The target was a polymorphic toxin type 50 domain-containing protein from Lactobacillus, possibly a single domain of it.

Target sequence: MKTGKFDWNELNAEQYNKHVKGTPEFDNYAKGRKRPVSELIISPVETQALIDKYGKKRQNTDKQKVLFNHNSYIGLWADINGNYYPTKQGRIGYSKRGCHVTPQKPDYLK

Starting nanobody, numbered sequentially along the chain: DVQLQASGGGSVQAGGSLRLSCVASQNVSTFSYMGWYRQVPGSQRERVALIIYDETSYAGSVEGRFTISRDNAKNSIYLQMNNLKPEDSAVYYCRAVSGGEYWGQGTQVTVSS

Modelled complex:
């Protein structure tokens, strides 16, 4: 089977920092965007644990992301108006350089 | 318009204790997210301790030594810091979220060997 590539489950540090308040990466990323940046409030180790728990071990060519619901807060989701809402929901994104986690709109706002 | 005012910093010897206070201009029970961050010059601001709705969260480096709390009657949140270490030296900032986000002015903590 030619589609047996394994997924890269390693957290990409730059992508992680773009979602961490107080980093240069966050500030630079936020400056260049029209939409507000959602924030992770967990450490790199905690973030890697989410990827290990909820992520895929093999790349599925039809799948670009994994949505998950966690048991504790992972971040602040930002709406279009710049308001922040604590969330336990996340999305794992994959690329050749590893993966990252983005906070998702919490269910209590849906 | 929410205003946060942080206080309680100072100089202590290693092993000592300090209590930081953050007084809010609105009832702290209305915040969905409140907590403390700290920053050393030349470094990134880092999470220290949070209250998110009814859950608390601590950075691993302070767990067991620091305690975050709130006092609705005094409209305040606190950070009790015990067994302080030189690496805890930083400017400490309180933060709150109630839709919008708000930051207090920093308060300096200096821990000497």
């Amino acid at each position: 089977m030619k589609t047996g590539k394994f997924d890269w489950n390693e957290l990409n540090a730059e992508q992680y920092n773009k979602h961490v308040k107080g980093t240069p990466e966050f500030d630079n990323y936020a400056k260049g965007r029209k939409r507000p940046v959602s924030e992770l409030i967990i450490s790199p180790v905690e973030t890697q644990a989410l990827i290990d728990k909820y992520g895929k071990k093999r790349q599925n060519t039809d799948k670009q992301k994994v949505l998950f619901n966690h048991n504790s807060y992972i971040g602040l989701w930002a709406d279009i108006n710049g308001n922040y809402y604590p969330t336990k929901q996340g999305r794992i994104g994959y690329s050749k350089r590893g993966c990252h986690v983005t906070p998702q709109k919490p269910d209590y706002l849906k | 318009d929410v205003q946060l005012q942080a206080s309680g910093g100072g100089s202590v010897q290693a092993g000592g204790s300090l209590r930081l206070s953050c007084v809010a201009s609105q009832n702290v029970s209305t915040f969905s997210y409140m907590g403390w961050y700290r920053q050393v010059p030349g470094s990134q601001r880092e999470r220290v301790a949070l209250i998110i709705y009814d859950e608390t969260s601590y950075a691993g480096s302070v767990e067991g030594r620091f305690t975050i709390s709130r006092d609705n009657a005094k409209n305040s949140i606190y950070l009790q810091m015990n067994n302080l270490k030189p690496e805890d030296s930083a400017v400490y900032y309180c933060r709150a979220v109630s839709g919008g986000e708000y930051w207090g002015q920093g308060t300096q903590v200096t821990v000497s060997s």

All structures and effects on binding were computed, and none was measured experimentally.

Round 1 introduced I52R in the binder's CDR2, where isoleucine lay against target Y73 and P86. Predicted affinity was far lower than for the starting design, which was retained. No reliable binding arrangement emerged, so the arginine's contacts were unknown. A long, charged side chain probably fitted poorly between these largely nonpolar rings.

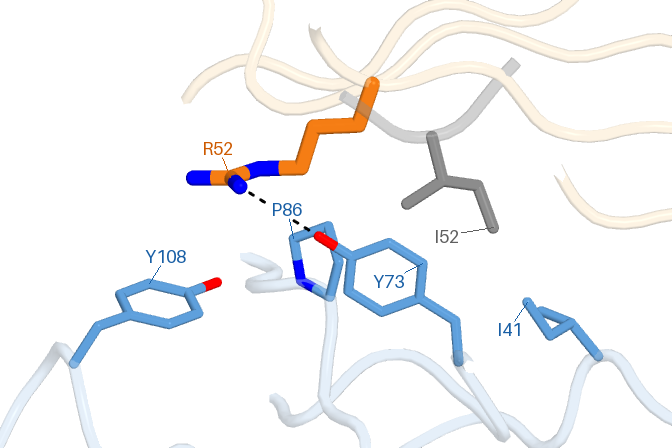
Binder change I52R near target I41, Y73, P86 and Y108, with the old side chain gray, the new one orange and target residues blue. Here and below, any dashes link polar atoms that lie close in one sampled model; a bond that most other predictions lack is treated as absent in the text.

Round 2 combined S32K in CDR1 with E55S in CDR2. Binder S32 had rested on target P86, while E55 had touched target Y73 and formed a salt bridge with K88. The pair was predicted to destabilize the complex severely and was dropped. K32 only grazed target Y85, and S55 kept Y73 without the salt bridge. Binder Y33 also lost target I41, and binder Y53 lost target Y108, suggesting a disturbance beyond the changed positions.

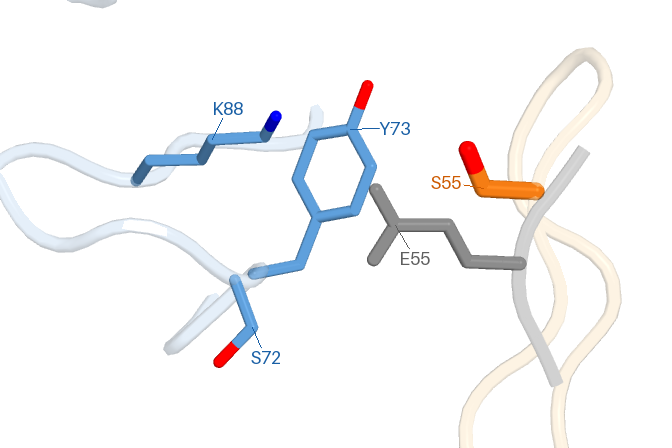
Binder change E55S with target S72, Y73 and K88.

Round 3 tested E55S alone, again replacing the glutamate that met target Y73 and K88. The modelled interaction became stronger, making this the best design so far. S55 had no consistent target contact, but binder R95 gained contact with target K21, and binder G100 formed a backbone hydrogen bond to target N83. The binder lost its Y33 contact with target I41 and its hydrogen bonds from Y37 and Y53 to target E39 and Y108. These shifts did not clearly explain the gain. The comparison did implicate S32K in the round 2 loss.

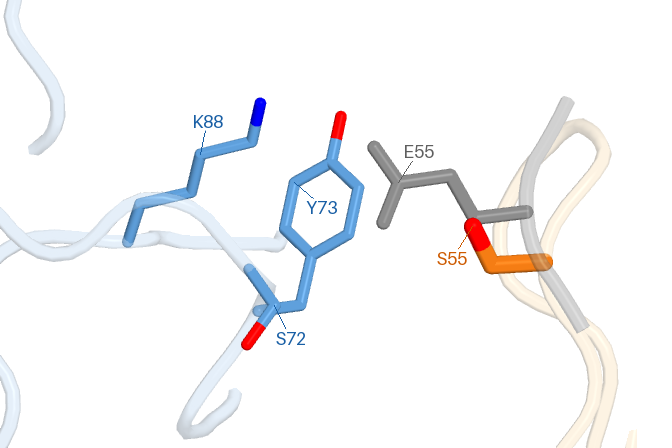
Binder change E55S beside target S72, Y73 and K88.

Round 4 added Y33M in CDR1 and G100R in CDR3. The binder's tyrosine had touched target L76, and its glycine had made the backbone hydrogen bond to target N83. Predicted affinity was higher, and both changes were carried forward in the new best design so far. M33 retained L76, whereas R100 only brushed N83. Binder R47 formed a salt bridge with target E46 and binder Y53 regained target Y108, although the binder lost R47's packing against target I41 and that of R95 and W103 against target K21. Flexible methionine may have suited the leucine surface, but neither change was isolated.

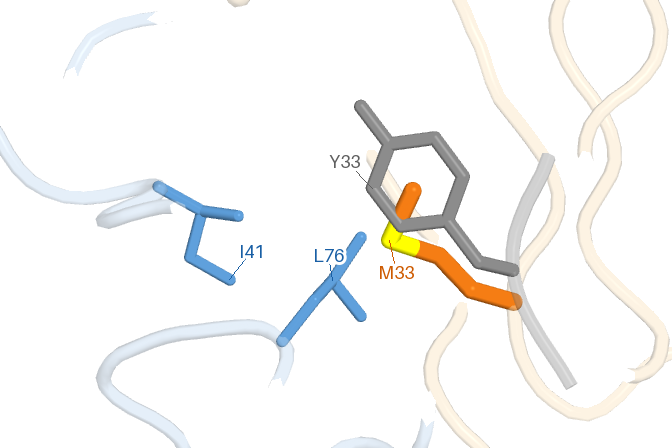
Binder change Y33M with target I41 and L76.

Round 5 returned to S32K, replacing only the binder serine beside target P86. The change was predicted to be tolerated, with no advantage over the best design so far, and was not kept. K32 hydrogen-bonded to the backbone of target Y84 and lay along Y85 and P86. The contrast with round 2 suggested that the lysine's effect depended on the surrounding binder, perhaps on neighboring residue 33.

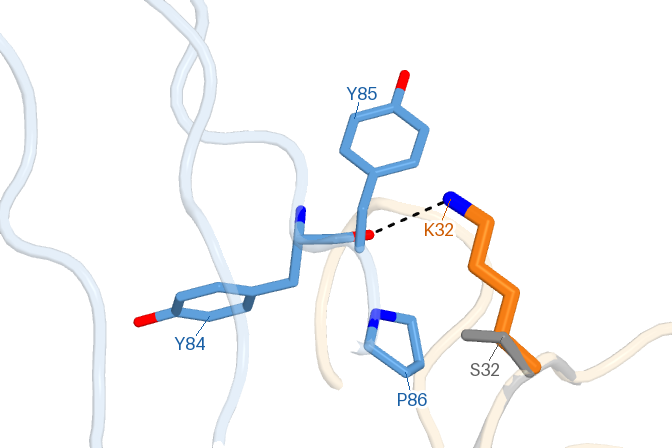
Binder change S32K with target Y84, Y85 and P86.

Round 6 paired I52L with E101G in CDR3. Binder I52 had contacted target Y73 and P86, and E101 had lain against target Y84 and K21, forming a salt bridge with the latter. Predicted affinity was essentially unchanged, and the round 4 design stayed. L52 preserved both contacts and reached target I41, while G101 retained only a marginal contact with Y84. Either the salt bridge contributed little or the leucine offset its loss.

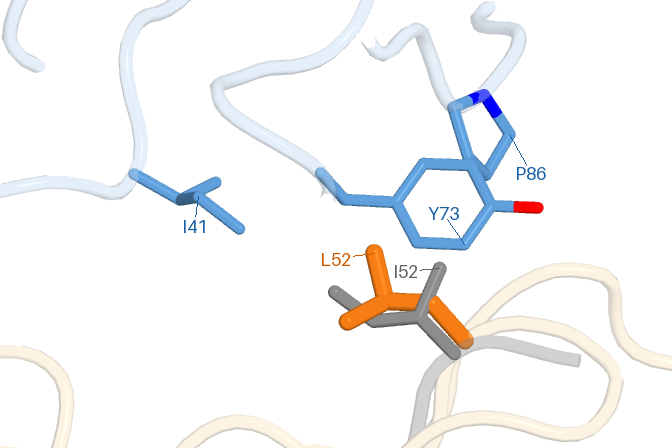
Binder change I52L with target I41, Y73 and P86.

Round 7 comprised S32R, S55M, G99L and E101Q. In the best design so far, binder S32 touched target P86, S55 touched Y73, G99 shared a backbone hydrogen bond with Y84, and E101 met K21 and Y84. The set weakened the modelled interaction and was discarded. R32 bonded to the target's Y84 backbone and contacted Y85 and P86, M55 stayed on Y73, and L99 added N83 while keeping its backbone bond. Q101 still touched target K21 but lost the salt bridge and Y84. Those losses may have mattered, although round 6 argued against them as the sole cause.

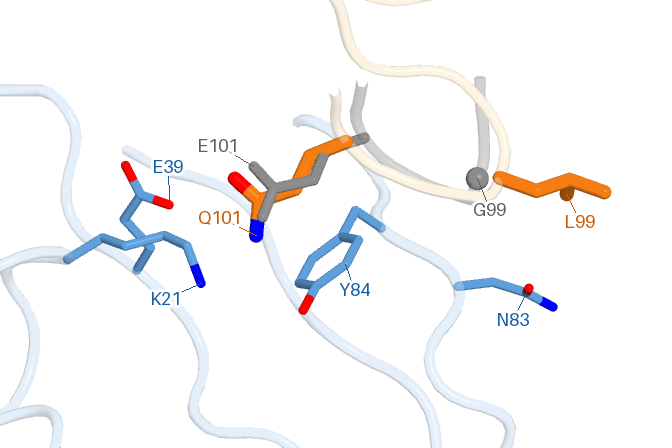
Binder changes G99L and E101Q with target K21, E39, N83 and Y84.

Round 8 made S98R at a binder CDR3 position with no persistent target contact. The change was predicted to be neutral and was not adopted. Arginine found no lasting partner either, consistent with a side chain outside the interface.

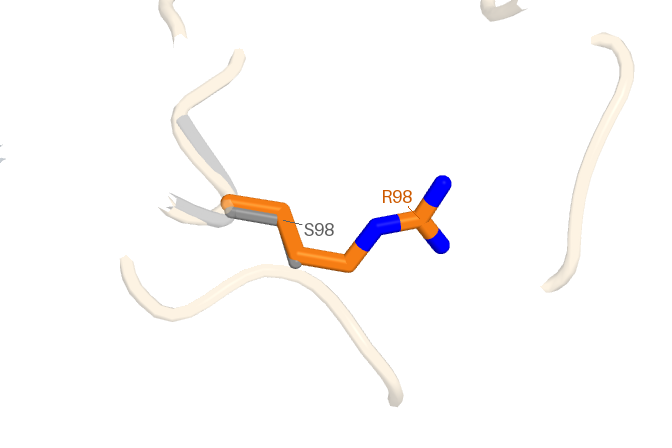
Binder change S98R, with no target residue close enough to be drawn.

Round 9 brought together S32Y, V97Q, G99E and E101T. Binder S32 had adjoined target P86, while V97, G99 and E101 had all engaged target Y84, with E101 also paired to K21. The combination was predicted to be damaging and was set aside. Y32 spread over target Y84, Y85 and P86, but Q97 shifted to L76, E99 touched N83 without the backbone bond, and T101 hydrogen-bonded to K21. The joint withdrawal of these CDR3 residues from target Y84 was a plausible cause.

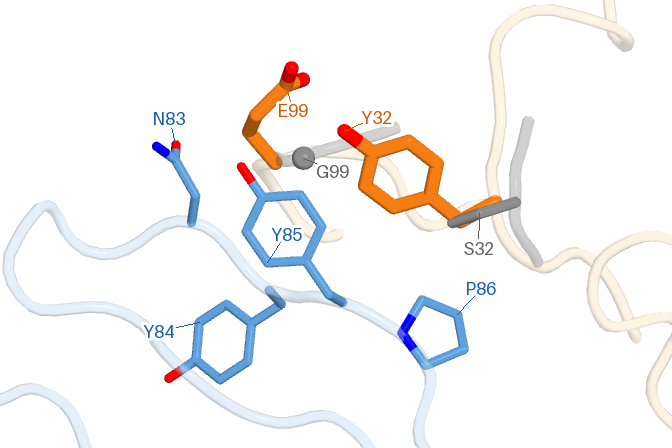
Binder changes S32Y and G99E with target N83, Y84, Y85 and P86.

In round 10, R100N replaced the binder arginine that skimmed target N83. The modelled interaction was about as strong as before, so R100 remained. Asparagine made similarly faint contact with N83. The arginine's length and charge therefore appeared unnecessary, which pointed tentatively to Y33M as the useful change in round 4.

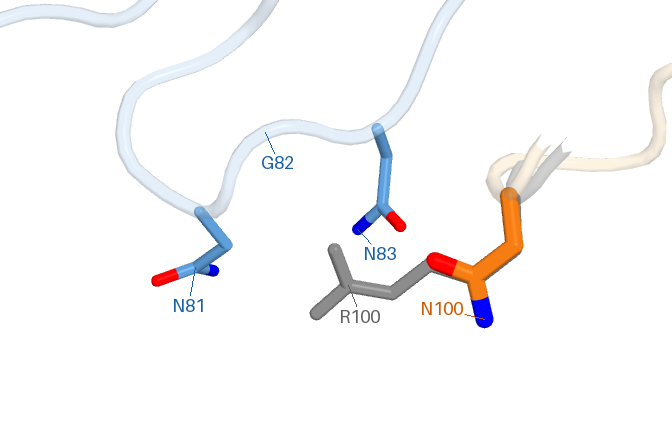
Binder change R100N with target N81, G82 and N83.

Round 11 combined S32R and G99E, altering the binder's contact with target P86 and its backbone link to target Y84. Predicted affinity held level, and neither change was retained. R32 hydrogen-bonded to the target's Y84 backbone and rested against Y85 and P86. E99 lost its backbone bond and only skirted target G82, N83 and Y84, while binder E101 also left Y84. The new bond from R32 may have compensated for these losses.

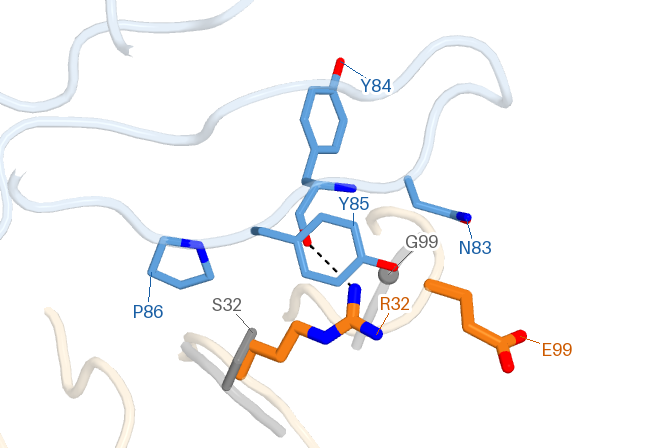
Binder changes S32R and G99E with target N83, Y84, Y85 and P86.

Round 12 tested S55R with R95Q in CDR3. Binder S55 had touched target Y73, and R95 had formed a salt bridge with target E39 while lying near the like-charged K21. A large destabilization of the complex was predicted, and the pair was rejected. The binder adopted a different orientation, with R55 against target I41, bonded to its backbone and paired with E46. Q95 made only slight contact with target Y84 and Y85. Losing the E39 anchor, gaining a competing salt bridge, or both could have displaced the binder.

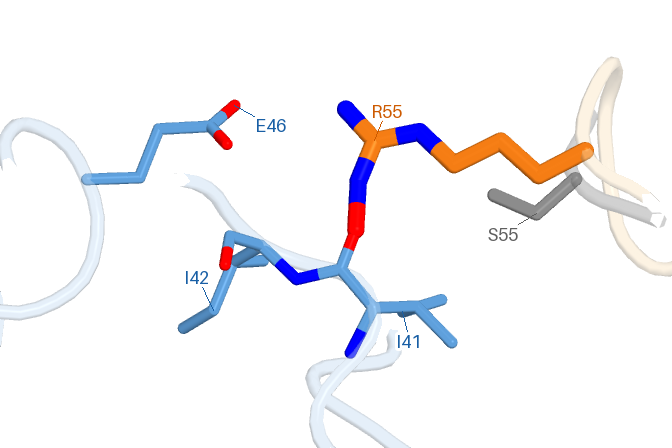
Binder change S55R with target I41, I42 and E46, the earlier binder superimposed on the new pose.

Round 13 introduced S55D at the binder serine beside target Y73. Predicted affinity was neither higher nor lower to any real extent, and serine was kept. D55 touched Y73 without restoring the salt bridge to target K88. Since an acidic residue was tolerated here, the benefit of E55S probably owed more to a shorter side chain than to removal of charge.

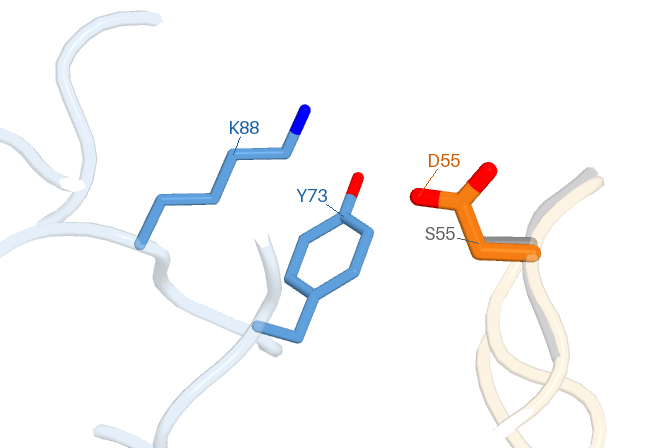
Binder change S55D with target Y73 and K88.

Round 14 examined G99L alone, where the binder's glycine shared a backbone hydrogen bond with target Y84. The change was predicted to be tolerated but offered no gain and was not carried forward. L99 preserved the bond and added contacts with target N83 and Y85. The extra surface apparently contributed little, and G99L by itself was unlikely to explain round 7.

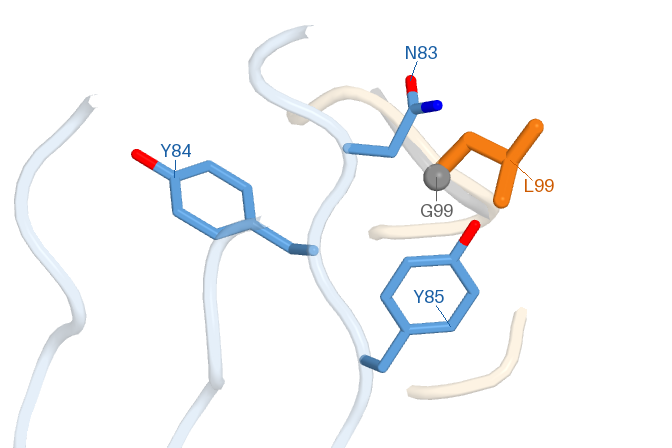
Binder change G99L with target N83, Y84 and Y85.

Round 15 involved S32A, S55D, V97P and G99A. Binder S32 and S55 had contacted target P86 and Y73, respectively, and V97 and G99 had engaged target Y84. The modelled interaction became much weaker, leaving the round 4 design in place. A32 and D55 kept the same partners, but P97 moved to target L76, A99 bonded to the backbone of target G82 instead, and binder E101 lost Y84. Proline, which restricts the backbone, may have reshaped CDR3, although it was not tested alone.

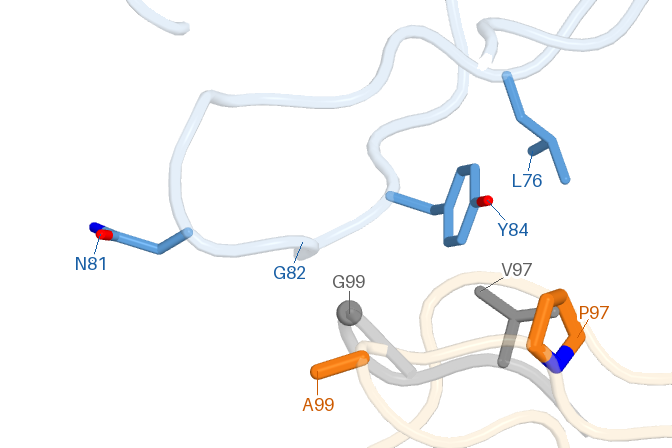
Binder changes G99A and V97P with target L76, N81, G82 and Y84, the earlier binder superimposed on the new pose.

Round 16 combined I52A, Y53W, R95K and E101Q. Binder I52 and Y53 had covered target Y73 and P86, with Y53 also hydrogen-bonded to Y108, while R95 and E101 had formed salt bridges with target E39 and K21. Predicted affinity was lower, and the set was dropped. A52 retained only Y73, and W53 kept the ring contacts without the hydrogen bond. K95 merely grazed target L76, while Q101 bonded to target E39 and touched L76 and Y84. Binder M33 moved from target L76 toward Y73 and P86. Reduced bulk at position 52 and the lost salt bridges were both plausible causes.

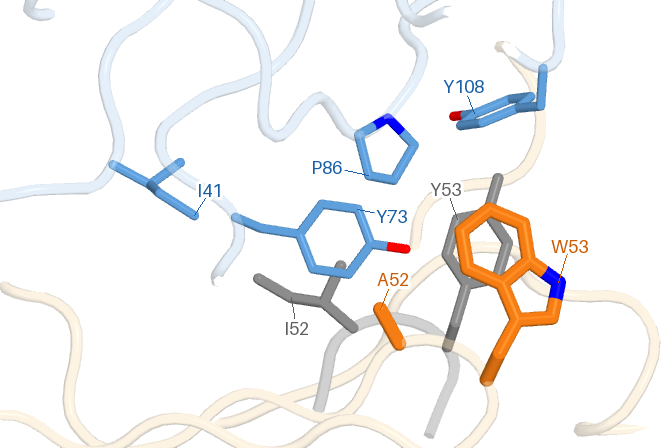
Binder changes Y53W and I52A with target I41, Y73, P86 and Y108.

Round 17 made I52V, S57F, V97I and R100K. Binder I52 had touched target Y73 and P86, S57 in CDR2 had no regular partner, V97 had rested on target Y84, and R100 had brushed N83. Together the changes were predicted to stabilize the complex, and they gave the new best design so far. V52 kept both partners, F57 lay against target I41 and Y73, and I97 spanned target L76 and Y84. K100 touched target G82 and hydrogen-bonded to the N81 backbone. Binder R47 and R95 regained packing against target I41 and K21, though the R47 salt bridge to target E46 and binder Y53's contacts with target Y108 disappeared. Broader nonpolar coverage probably helped, but no single change could be credited.

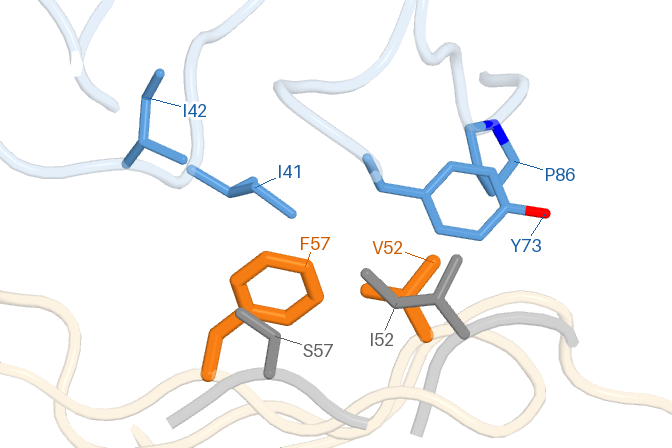
Binder changes I52V and S57F with target I41, I42, Y73 and P86.

Round 18 paired Y53T with S55N. Binder Y53 had contacted target Y73 and P86, while S55 had only grazed Y73. The modelled interaction was little altered, and neither change was kept. T53 retained Y73 but lost P86, and N55 remained marginal. An aromatic residue at binder position 53 thus seemed dispensable here, perhaps because V52 and F57 already covered that surface.

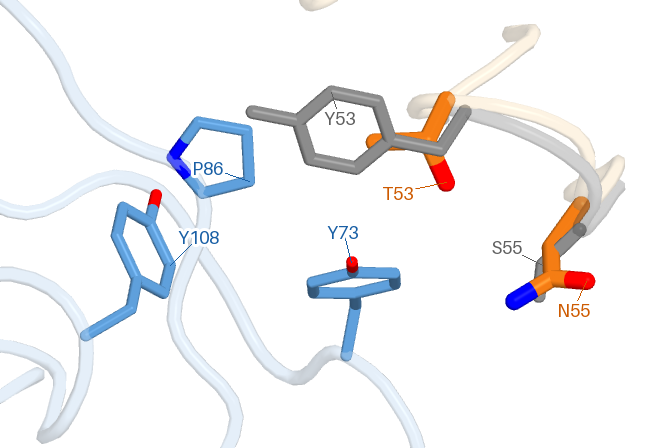
Binder changes Y53T and S55N with target Y73, P86 and Y108.

The best design overall came from round 17 and differed from the start by Y33M, I52V, E55S, S57F, V97I and G100K. Its predicted affinity was far higher than that of the starting nanobody, and its interface was modelled with confidence.

Final sequence: DVQLQASGGGSVQAGGSLRLSCVASQNVSTFSMMGWYRQVPGSQRERVALIVYDSTFYAGSVEGRFTISRDNAKNSIYLQMNNLKPEDSAVYYCRAISGKEYWGQGTQVTVSS

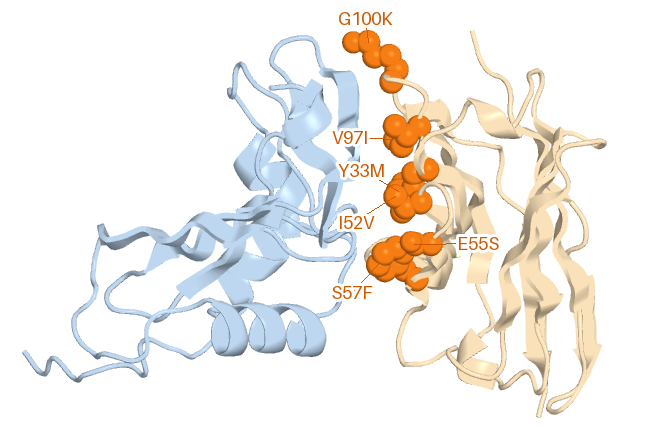
The whole final complex, with the target pale blue, the binder pale orange and side chains that differ from the start as orange spheres.

The predictions favored nonpolar coverage of two target surfaces. Target I41, Y73 and P86 were covered by binder L50, V52, Y53 and F57, with a medium-sized aliphatic residue preferred at 52 and an aromatic ring at 57 in the best combination. Target L76 and Y84 were met by binder M33 and by I97, a branched nonpolar residue. Around these surfaces, the best design kept salt bridges from binder R95 to target E39 and from binder E101 to target K21, the latter less clearly needed. Binder R47, G99 and K100 hydrogen-bonded to the target backbone at I41, Y84 and N81, respectively.

A short polar residue was favored at binder position 55, whereas positions 53, 98, 99 and 100 accepted some substitution, and added bulk at 32 brought no predicted gain. The clearest thing to avoid was arginine at binder position 52. The predictions also disfavored replacing R95, placing proline or glutamine at 97, and pulling CDR3 broadly away from target Y84, although that evidence came only from combined changes.